Q: The target is an N-acetyltransferase from Ignavibacteria, possibly a single domain of it: MNDEVKHSKEKQLFFIDIGNQRAELKYFMETENVMNVMNTYVPDSLRGKGIAGKLVEECLHYAKENSCRIIPSCSYVYSYIKKHPEFEAMLLNE

The starting binder is a nanobody, numbered sequentially along its chain: QVQLVESGGGLVQAGGSLRLSCAASGSVSDIKSMGWYRQAPGKQRELVAAIYRYVGTYYADSVKGRFTLSRDNAKNTVYLQMNSLKPEDTAVYYCNVLLDEPYWGQGTQVTVSS

Modelled complex:
């Protein structure tokens, strides 16, 4: 179904396709163990449905499984982590 | 478009110091991080130090206490002060600036003789 988060390691991208619209989270691997989460985009028509949170959560679980530290370059991801203490230890310099 | 101007590399004896500079210009209104990577011959590129918007400054363990990263926000310029240099620090040092995507300098050679 269209609310499943997909991951392209080649493009360093998590995304959800709903109809002809795409919500996405872009990252960059600074090192093999440090993930820089650069931005999160949700089209206006898809806002208010928890989609950005799904993208971030999937990204953070992937990073945790791979023992990555997180640089939250986008304000949404930073705010999400501060609200979810289980991920706060993953922040770079924690 | 982003333009990066690097300077400050060179040859120095072990125990010496160098200061690298990287100035970012052009479409640079939303810089998310600035920093330095290095690559020695036959080795993979490694992160040396970077200043990030929300998590502050990172230093690789191999340079902690010897290198200091600072930034002049008005000039969009980052400086790497490298003290107590070792032959193991010999590498090409690359400036990296993150906006929507990463931008890289051409690299500057640092050579530390024993």
């Amino acid at each position: 179904m269209n609310d499943e988060v997909k991951h392209s390691k080649e493009k360093q991208l998590f995304f959800i396709d709903i109809g002809n619209q795409r919500a996405e989270l872009k990252y960059f691997m600074e090192t093999e163990n440090v993930m820089n989460v650069m931005n999160t985009y949700v089209p206006d028509s898809l806002r208010g449905k928890g989609i950005a949170g799904k993208l971030v959560e999937e990204c953070l679980h992937y990073a945790k499984e791979n023992s990555c530290r997180i640089i939250p370059s986008c304000s949404y991801v930073y705010s999400y982590i501060k609200k979810h203490p289980e991920f706060e230890a993953m922040l770079l310099n924690e | 478009q982003v333009q990066l101007v690097e300077s400050g590399g060179g040859l120095v004896q072990a125990g010496g110091s160098l200061r690298l500079s990287c100035a970012a210009s052009g479409s640079v209104s939303d810089i998310k991080s600035m920093g330095w990577y290095r690559q020695a011959p036959g080795k993979q590129r490694e992160l040396v130090a970077a200043i990030y918007r929300y998590v502050g400054t990172y230093y690789a363990d191999s340079v902690k206490g010897r290198f200091t990263l600072s930034r002049d926000n008005a000039k969009n310029t980052v400086y790497l002060q490298m003290n107590s240099l070792k032959p193991e620090d010999t590498a090409v040092y690359y400036c990296n600036v993150l906006l929507d995507e990463p931008y890289w300098g051409q690299g500057t050679q640092v050579t530390v003789s024993s």

A: All structures and binding effects here come from computation, not measurement.

Q: The first trial is V55E, in the binder's CDR2. How does it compare with the start?

A: It is disfavored by the calculation, so the start remains the reference. Val55 lies against the target's Ile71, Pro72 and Leu92. Glutamate keeps Pro72 and a backbone hydrogen bond to Asn93, but trades Ile71 and Leu92 for Leu91. A charge probably suits this nonpolar patch poorly.

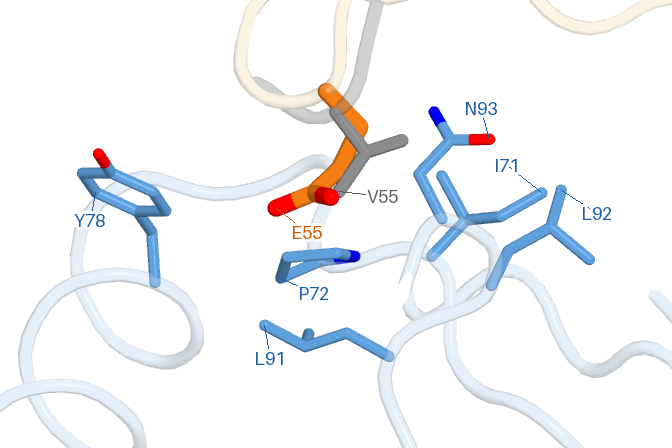
V55E near target Ile71, Pro72 and Leu92, with the old side chain gray, the new one orange and target residues blue. Each close-up shows one of several predicted models, with close polar atoms joined by dashes; the text counts only contacts that most of the models share.

Q: What about Y54V, next door?

A: This is expected to be a much weaker binder. Tyr54 spreads over the target's Pro72, Ser73, Ser75 and Tyr78, which valine is probably too small to span. The variant has no reliable predicted pose, so its contacts are uncertain.

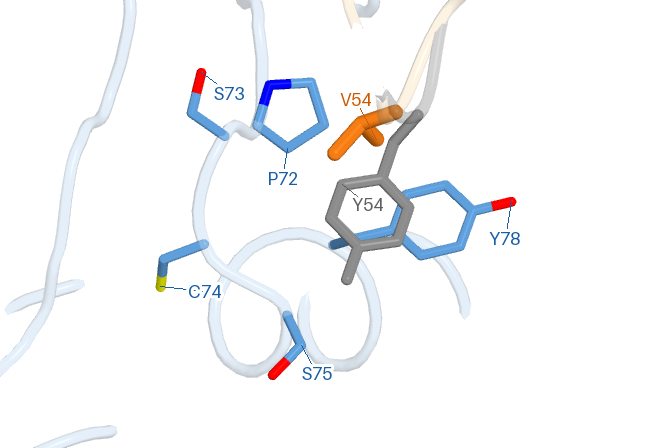
Y54V laid onto the earlier design's pose, beside target Pro72, Ser73, Ser75 and Tyr78.

Q: How does S33D, in CDR1, fare?

A: The calculation favors it, and it becomes the reference. Ser33 only grazes the target's Asn36, whereas aspartate hydrogen-bonds to both Asn36 and Ser73. The binder's Lys32 also gains a bond to the target's Ser73 backbone, and its Tyr52 one to Glu30. This network seems to outweigh having Asp33 near the target's similarly charged Glu30.

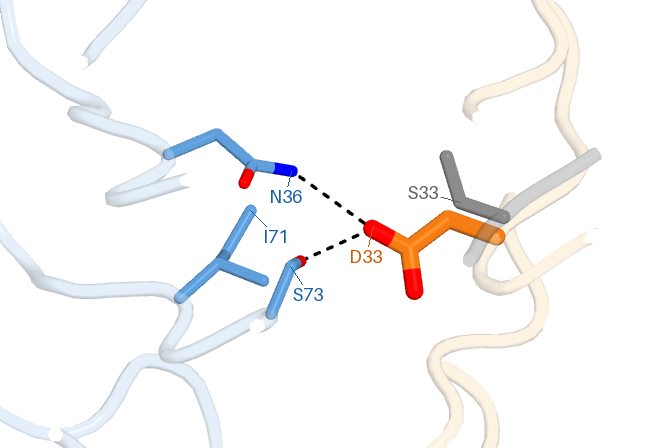
S33D with target Asn36, Ile71 and Ser73.

Q: With Asp33 in place, what does N96Q do in CDR3?

A: A weaker binder is expected. The longer amide only brushes the target's Phe28 and Glu30, while the binder's Tyr52 loses its hydrogen bond and packing with Glu30. That indirect loss may be the cost.

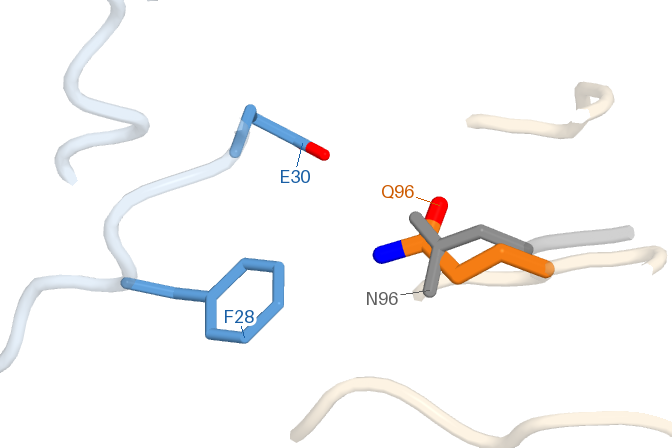
N96Q with target Phe28 and Glu30.

Q: And a smaller residue there, N96S?

A: The prediction hardly moves, and Asn96 stays. Serine makes no lasting target contact, but asparagine only skims the target's Phe28 in this reference, so there seems little to lose.

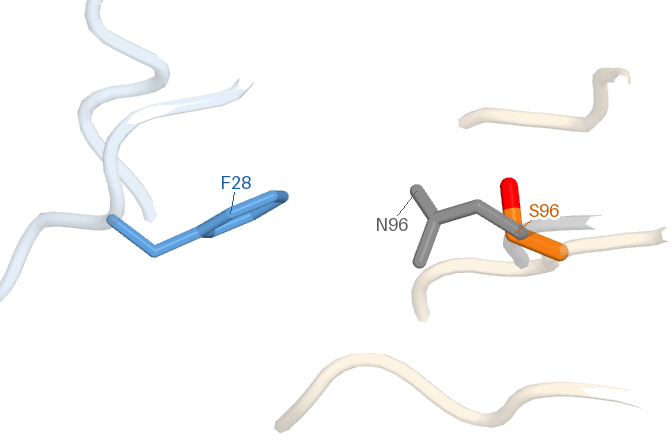
N96S with target Phe28.

Q: What happens with Y54L?

A: It is disfavored by the calculation. Leucine still reaches the target's Ser73 and Tyr78, but not Pro72, Cys74 or Ser75, and the binder's Lys32 loses its hydrogen bonds to the target backbone. Together with the valine result, this suggests that the site needs a broad ring more than mere hydrophobicity.

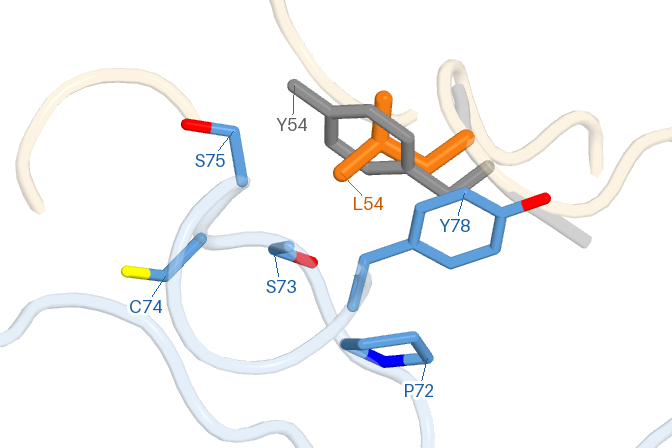
Y54L with target Pro72, Ser73, Cys74, Ser75 and Tyr78.

Q: What about Y58L, further along CDR2?

A: This one is expected to be a stronger binder and is carried forward. Both side chains rest on the target's Leu92. With leucine, the binder's Val55 gains packing on Ile71 and Leu92, and its Tyr37 on Phe28, although Lys32 loses its backbone partners. The smaller residue may let neighboring nonpolar surfaces settle together.

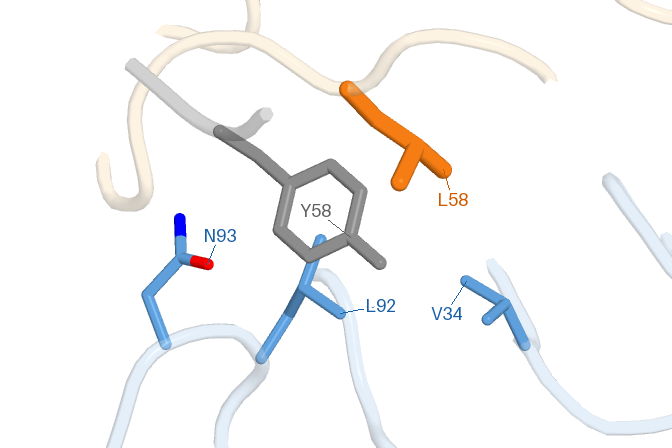
Y58L with target Val34, Leu92 and Asn93.

Q: The reference now carries S33D+Y58L. How does Y52W, also in CDR2, compare?

A: The calculation strongly disfavors it. Tyr52 packs against the target's Glu30 and Ile71 and hydrogen-bonds to Glu30. Tryptophan keeps the packing and adds Leu92, but lacks that bond, and the binder's Tyr37 leaves the target's Phe28. The bulkier ring probably fits poorly.

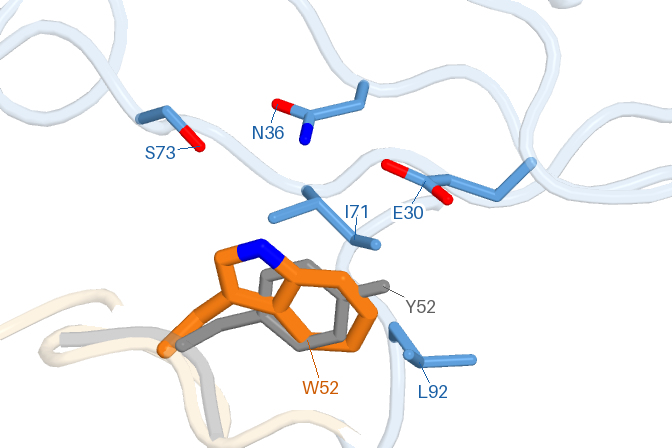
Y52W with target Glu30, Ile71 and Leu92.

Q: And Y52S?

A: It is expected to bind much more weakly. Serine has a hydroxyl, but makes no bond to the target's Glu30 and only grazes Ile71 and Pro72. The binder shifts, and its Tyr37 also loses a hydrogen bond to Glu30. A hydroxyl apparently needs the ring's reach and packing to be useful here.

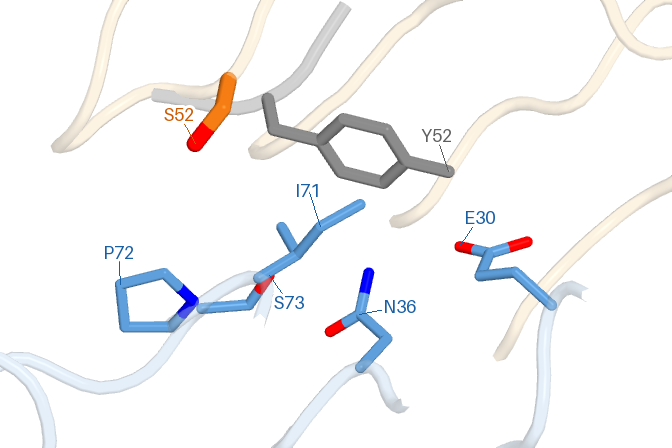
Y52S with target Glu30, Ile71 and Pro72.

Q: What does V28I do in CDR1?

A: The calculation is indifferent, and the reference stands. Neither side chain holds a contact with the target, so the extra carbon has nothing obvious to contribute.

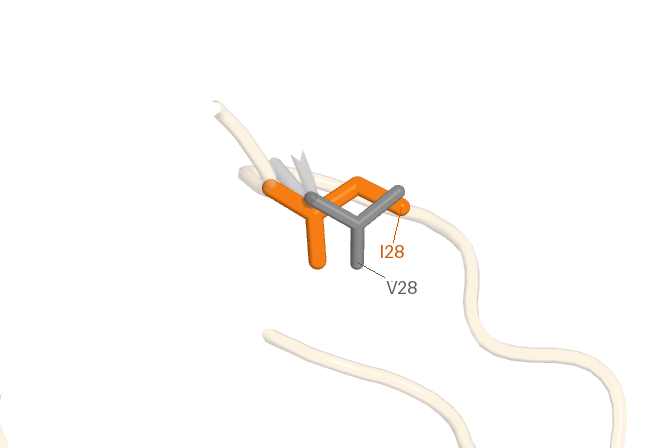
V28I, with no target residue near enough to draw.

Q: How about L98K, in CDR3?

A: Predicted binding is about the same, so Leu98 is kept. Lysine preserves the packing on the target's Met38, adds Phe28 and forms a salt bridge with Glu30. These gains bring no clear benefit, perhaps because pulling charged groups out of water offsets them.

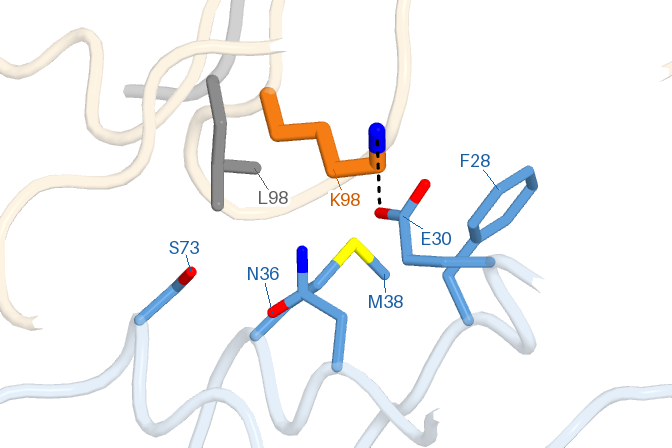
L98K with target Phe28, Glu30 and Met38.

Q: And T57S, in CDR2?

A: It is neither favored nor disfavored, and is not kept. Threonine and serine both just brush the target's Asn93, so the methyl group seems unimportant.

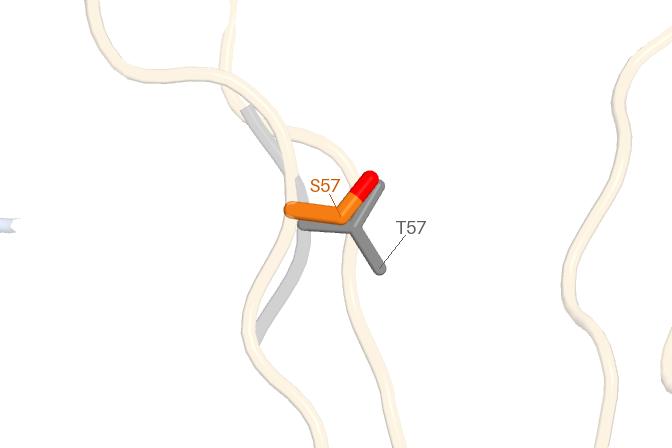
T57S, with no target residue near enough to draw.

Q: What comes of R53I, in the same loop?

A: The calculation favors it, making it the new reference. Arg53 has no stable target contact, while isoleucine packs against Ser73. The pose shifts: the binder's Lys32 regains its bond to the target's Met38 backbone and its Tyr37 moves from Phe28 to Thr31, while the binder's Tyr54 and Val55 lose some packing. The benefit may come from the new contact, the repositioning or both.

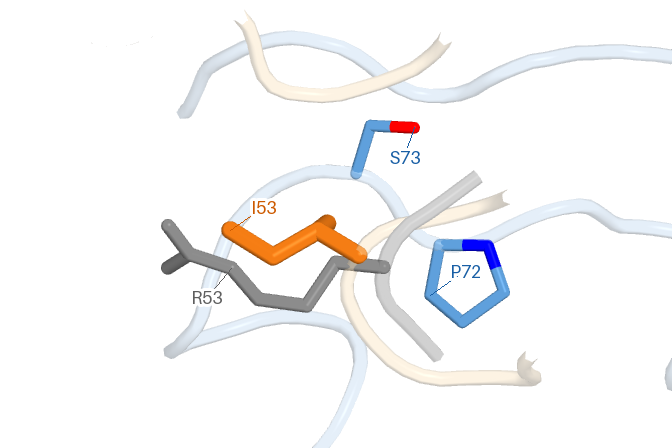
R53I with target Pro72 and Ser73.

Q: On this S33D+R53I+Y58L reference, what does D33N do?

A: It is expected to be a weaker binder. Asparagine removes the negative charge near the target's Glu30 and still bonds to Ser73, but loses Asn36. Since serine also lacks the Asn36 bond and trails aspartate, the pair of hydrogen bonds appears worth the repulsion.

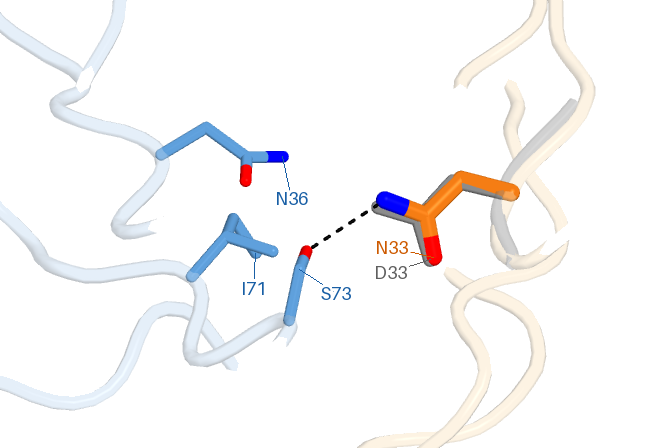
D33N with target Asn36, Ile71 and Ser73.

Q: How does N96S fare on this reference?

A: This time it is disfavored by the calculation. Asn96 now packs against the target's Phe28, and serine again has no lasting contact. The same substitution probably costs more because there is now a real contact to lose.

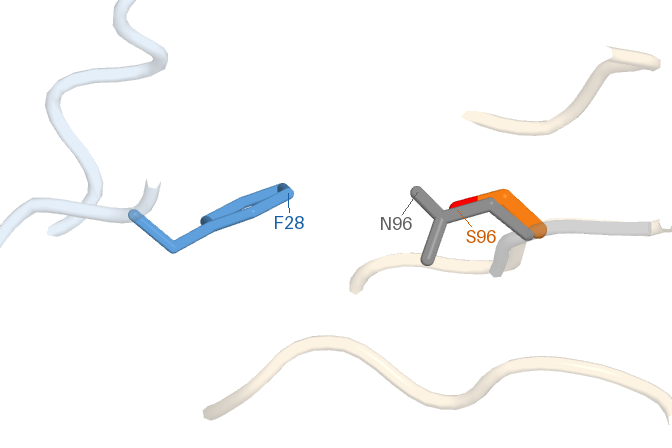
N96S with target Phe28.

Q: What about K32N, in CDR1?

A: A much weaker binder is expected. Lys32 hydrogen-bonds to the backbone of the target's Met38 and Ser73 and also packs on Ser73. Asparagine retains only the Ser73 bond, probably being too short to bridge the two.

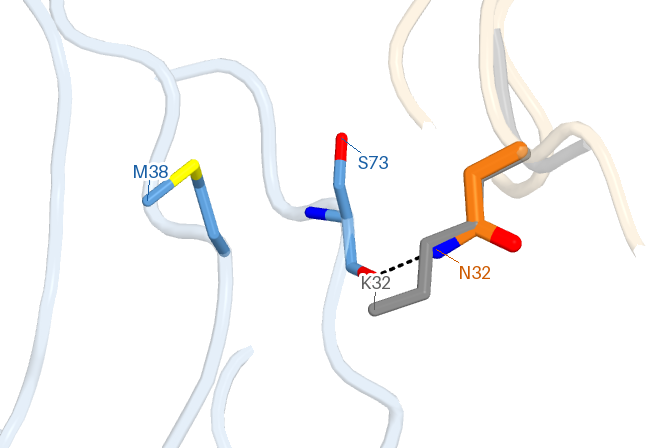
K32N with target Met38 and Ser73.

Q: And Y52F?

A: The calculation disfavors it. Phenylalanine keeps the packing on the target's Glu30 and Ile71 but cannot hydrogen-bond to Glu30, and the binder's Arg45 loses its bond to that residue's backbone. The penalty is milder than for tryptophan or serine on the earlier reference, suggesting that both ring size and hydroxyl matter.

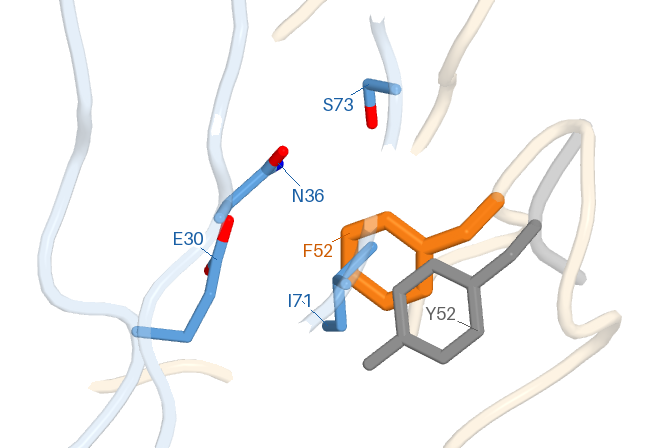
Y52F with target Glu30 and Ile71.

Q: What does E101Q do in CDR3?

A: Expected binding is essentially unchanged, and Glu101 stays. The salt bridge to the target's Lys26 disappears and glutamine only grazes Met38, while the binder's Trp104 gains packing on Phe28. Either the bridge is worth little or that packing compensates.

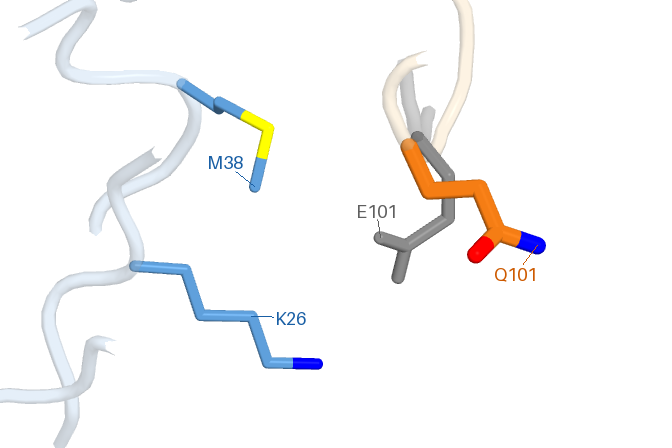
E101Q with target Lys26 and Met38.

Q: How does K32L fare?

A: It is expected to be a weaker binder. Leucine's side chain cannot hydrogen-bond, so both links to the target backbone go, leaving a faint touch on Ser73. The contacts do not explain why it suffers less than asparagine.

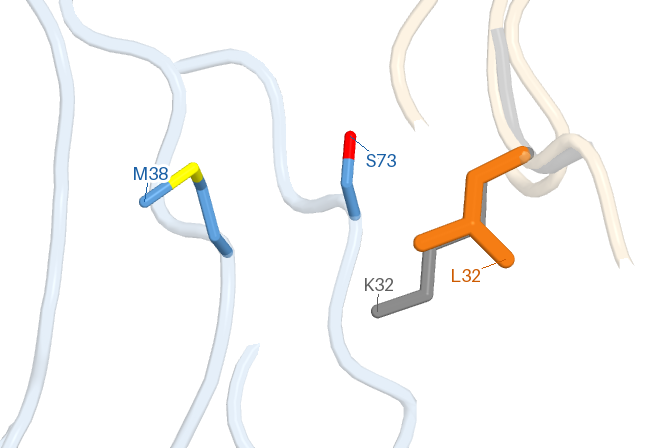
K32L with target Met38 and Ser73.

Q: Which design is best overall?

A: S33D+R53I+Y58L, which is expected to be a much stronger binder than the start and has a confidently predicted interface. Its sequence is: QVQLVESGGGLVQAGGSLRLSCAASGSVSDIKDMGWYRQAPGKQRELVAAIYIYVGTLYADSVKGRFTLSRDNAKNTVYLQMNSLKPEDTAVYYCNVLLDEPYWGQGTQVTVSS

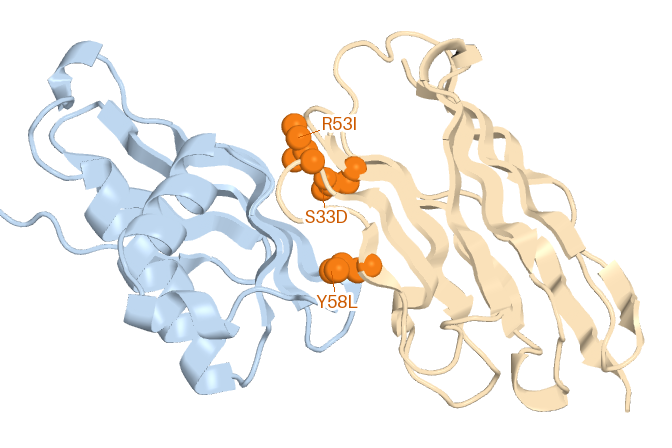
The whole final complex, with the target pale blue, the binder pale orange and side chains that differ from the start as orange spheres.

Q: What does this target want from a binder?

A: The predictions favor a polar network around the target's Ser73. At binder position 32, that means a long hydrogen-bond donor, lysine, reaching the backbone of the target's Met38 and Ser73. At 33, it means aspartate bonding to the target's Asn36 and Ser73.

They also favor two binder tyrosines: Tyr52, with its ring on the target's Ile71 and its hydroxyl on Glu30, and Tyr54, covering the target from Ser73 to Ser75 along with Tyr78. Around these, aliphatic side chains do well: binder Ile53 on the target's Ser73, Val55 on Pro72 and Leu58 on Leu92. The binder's Asn96 is preferred once it packs on the target's Phe28.

The changes to avoid, by these predictions, are replacing either tyrosine, shortening Lys32, neutralizing Asp33, lengthening Asn96 and putting an acid at 55. Adding a salt bridge at binder position 98 or removing one at 101 makes little computed difference, as do conservative substitutions at 28 and 57.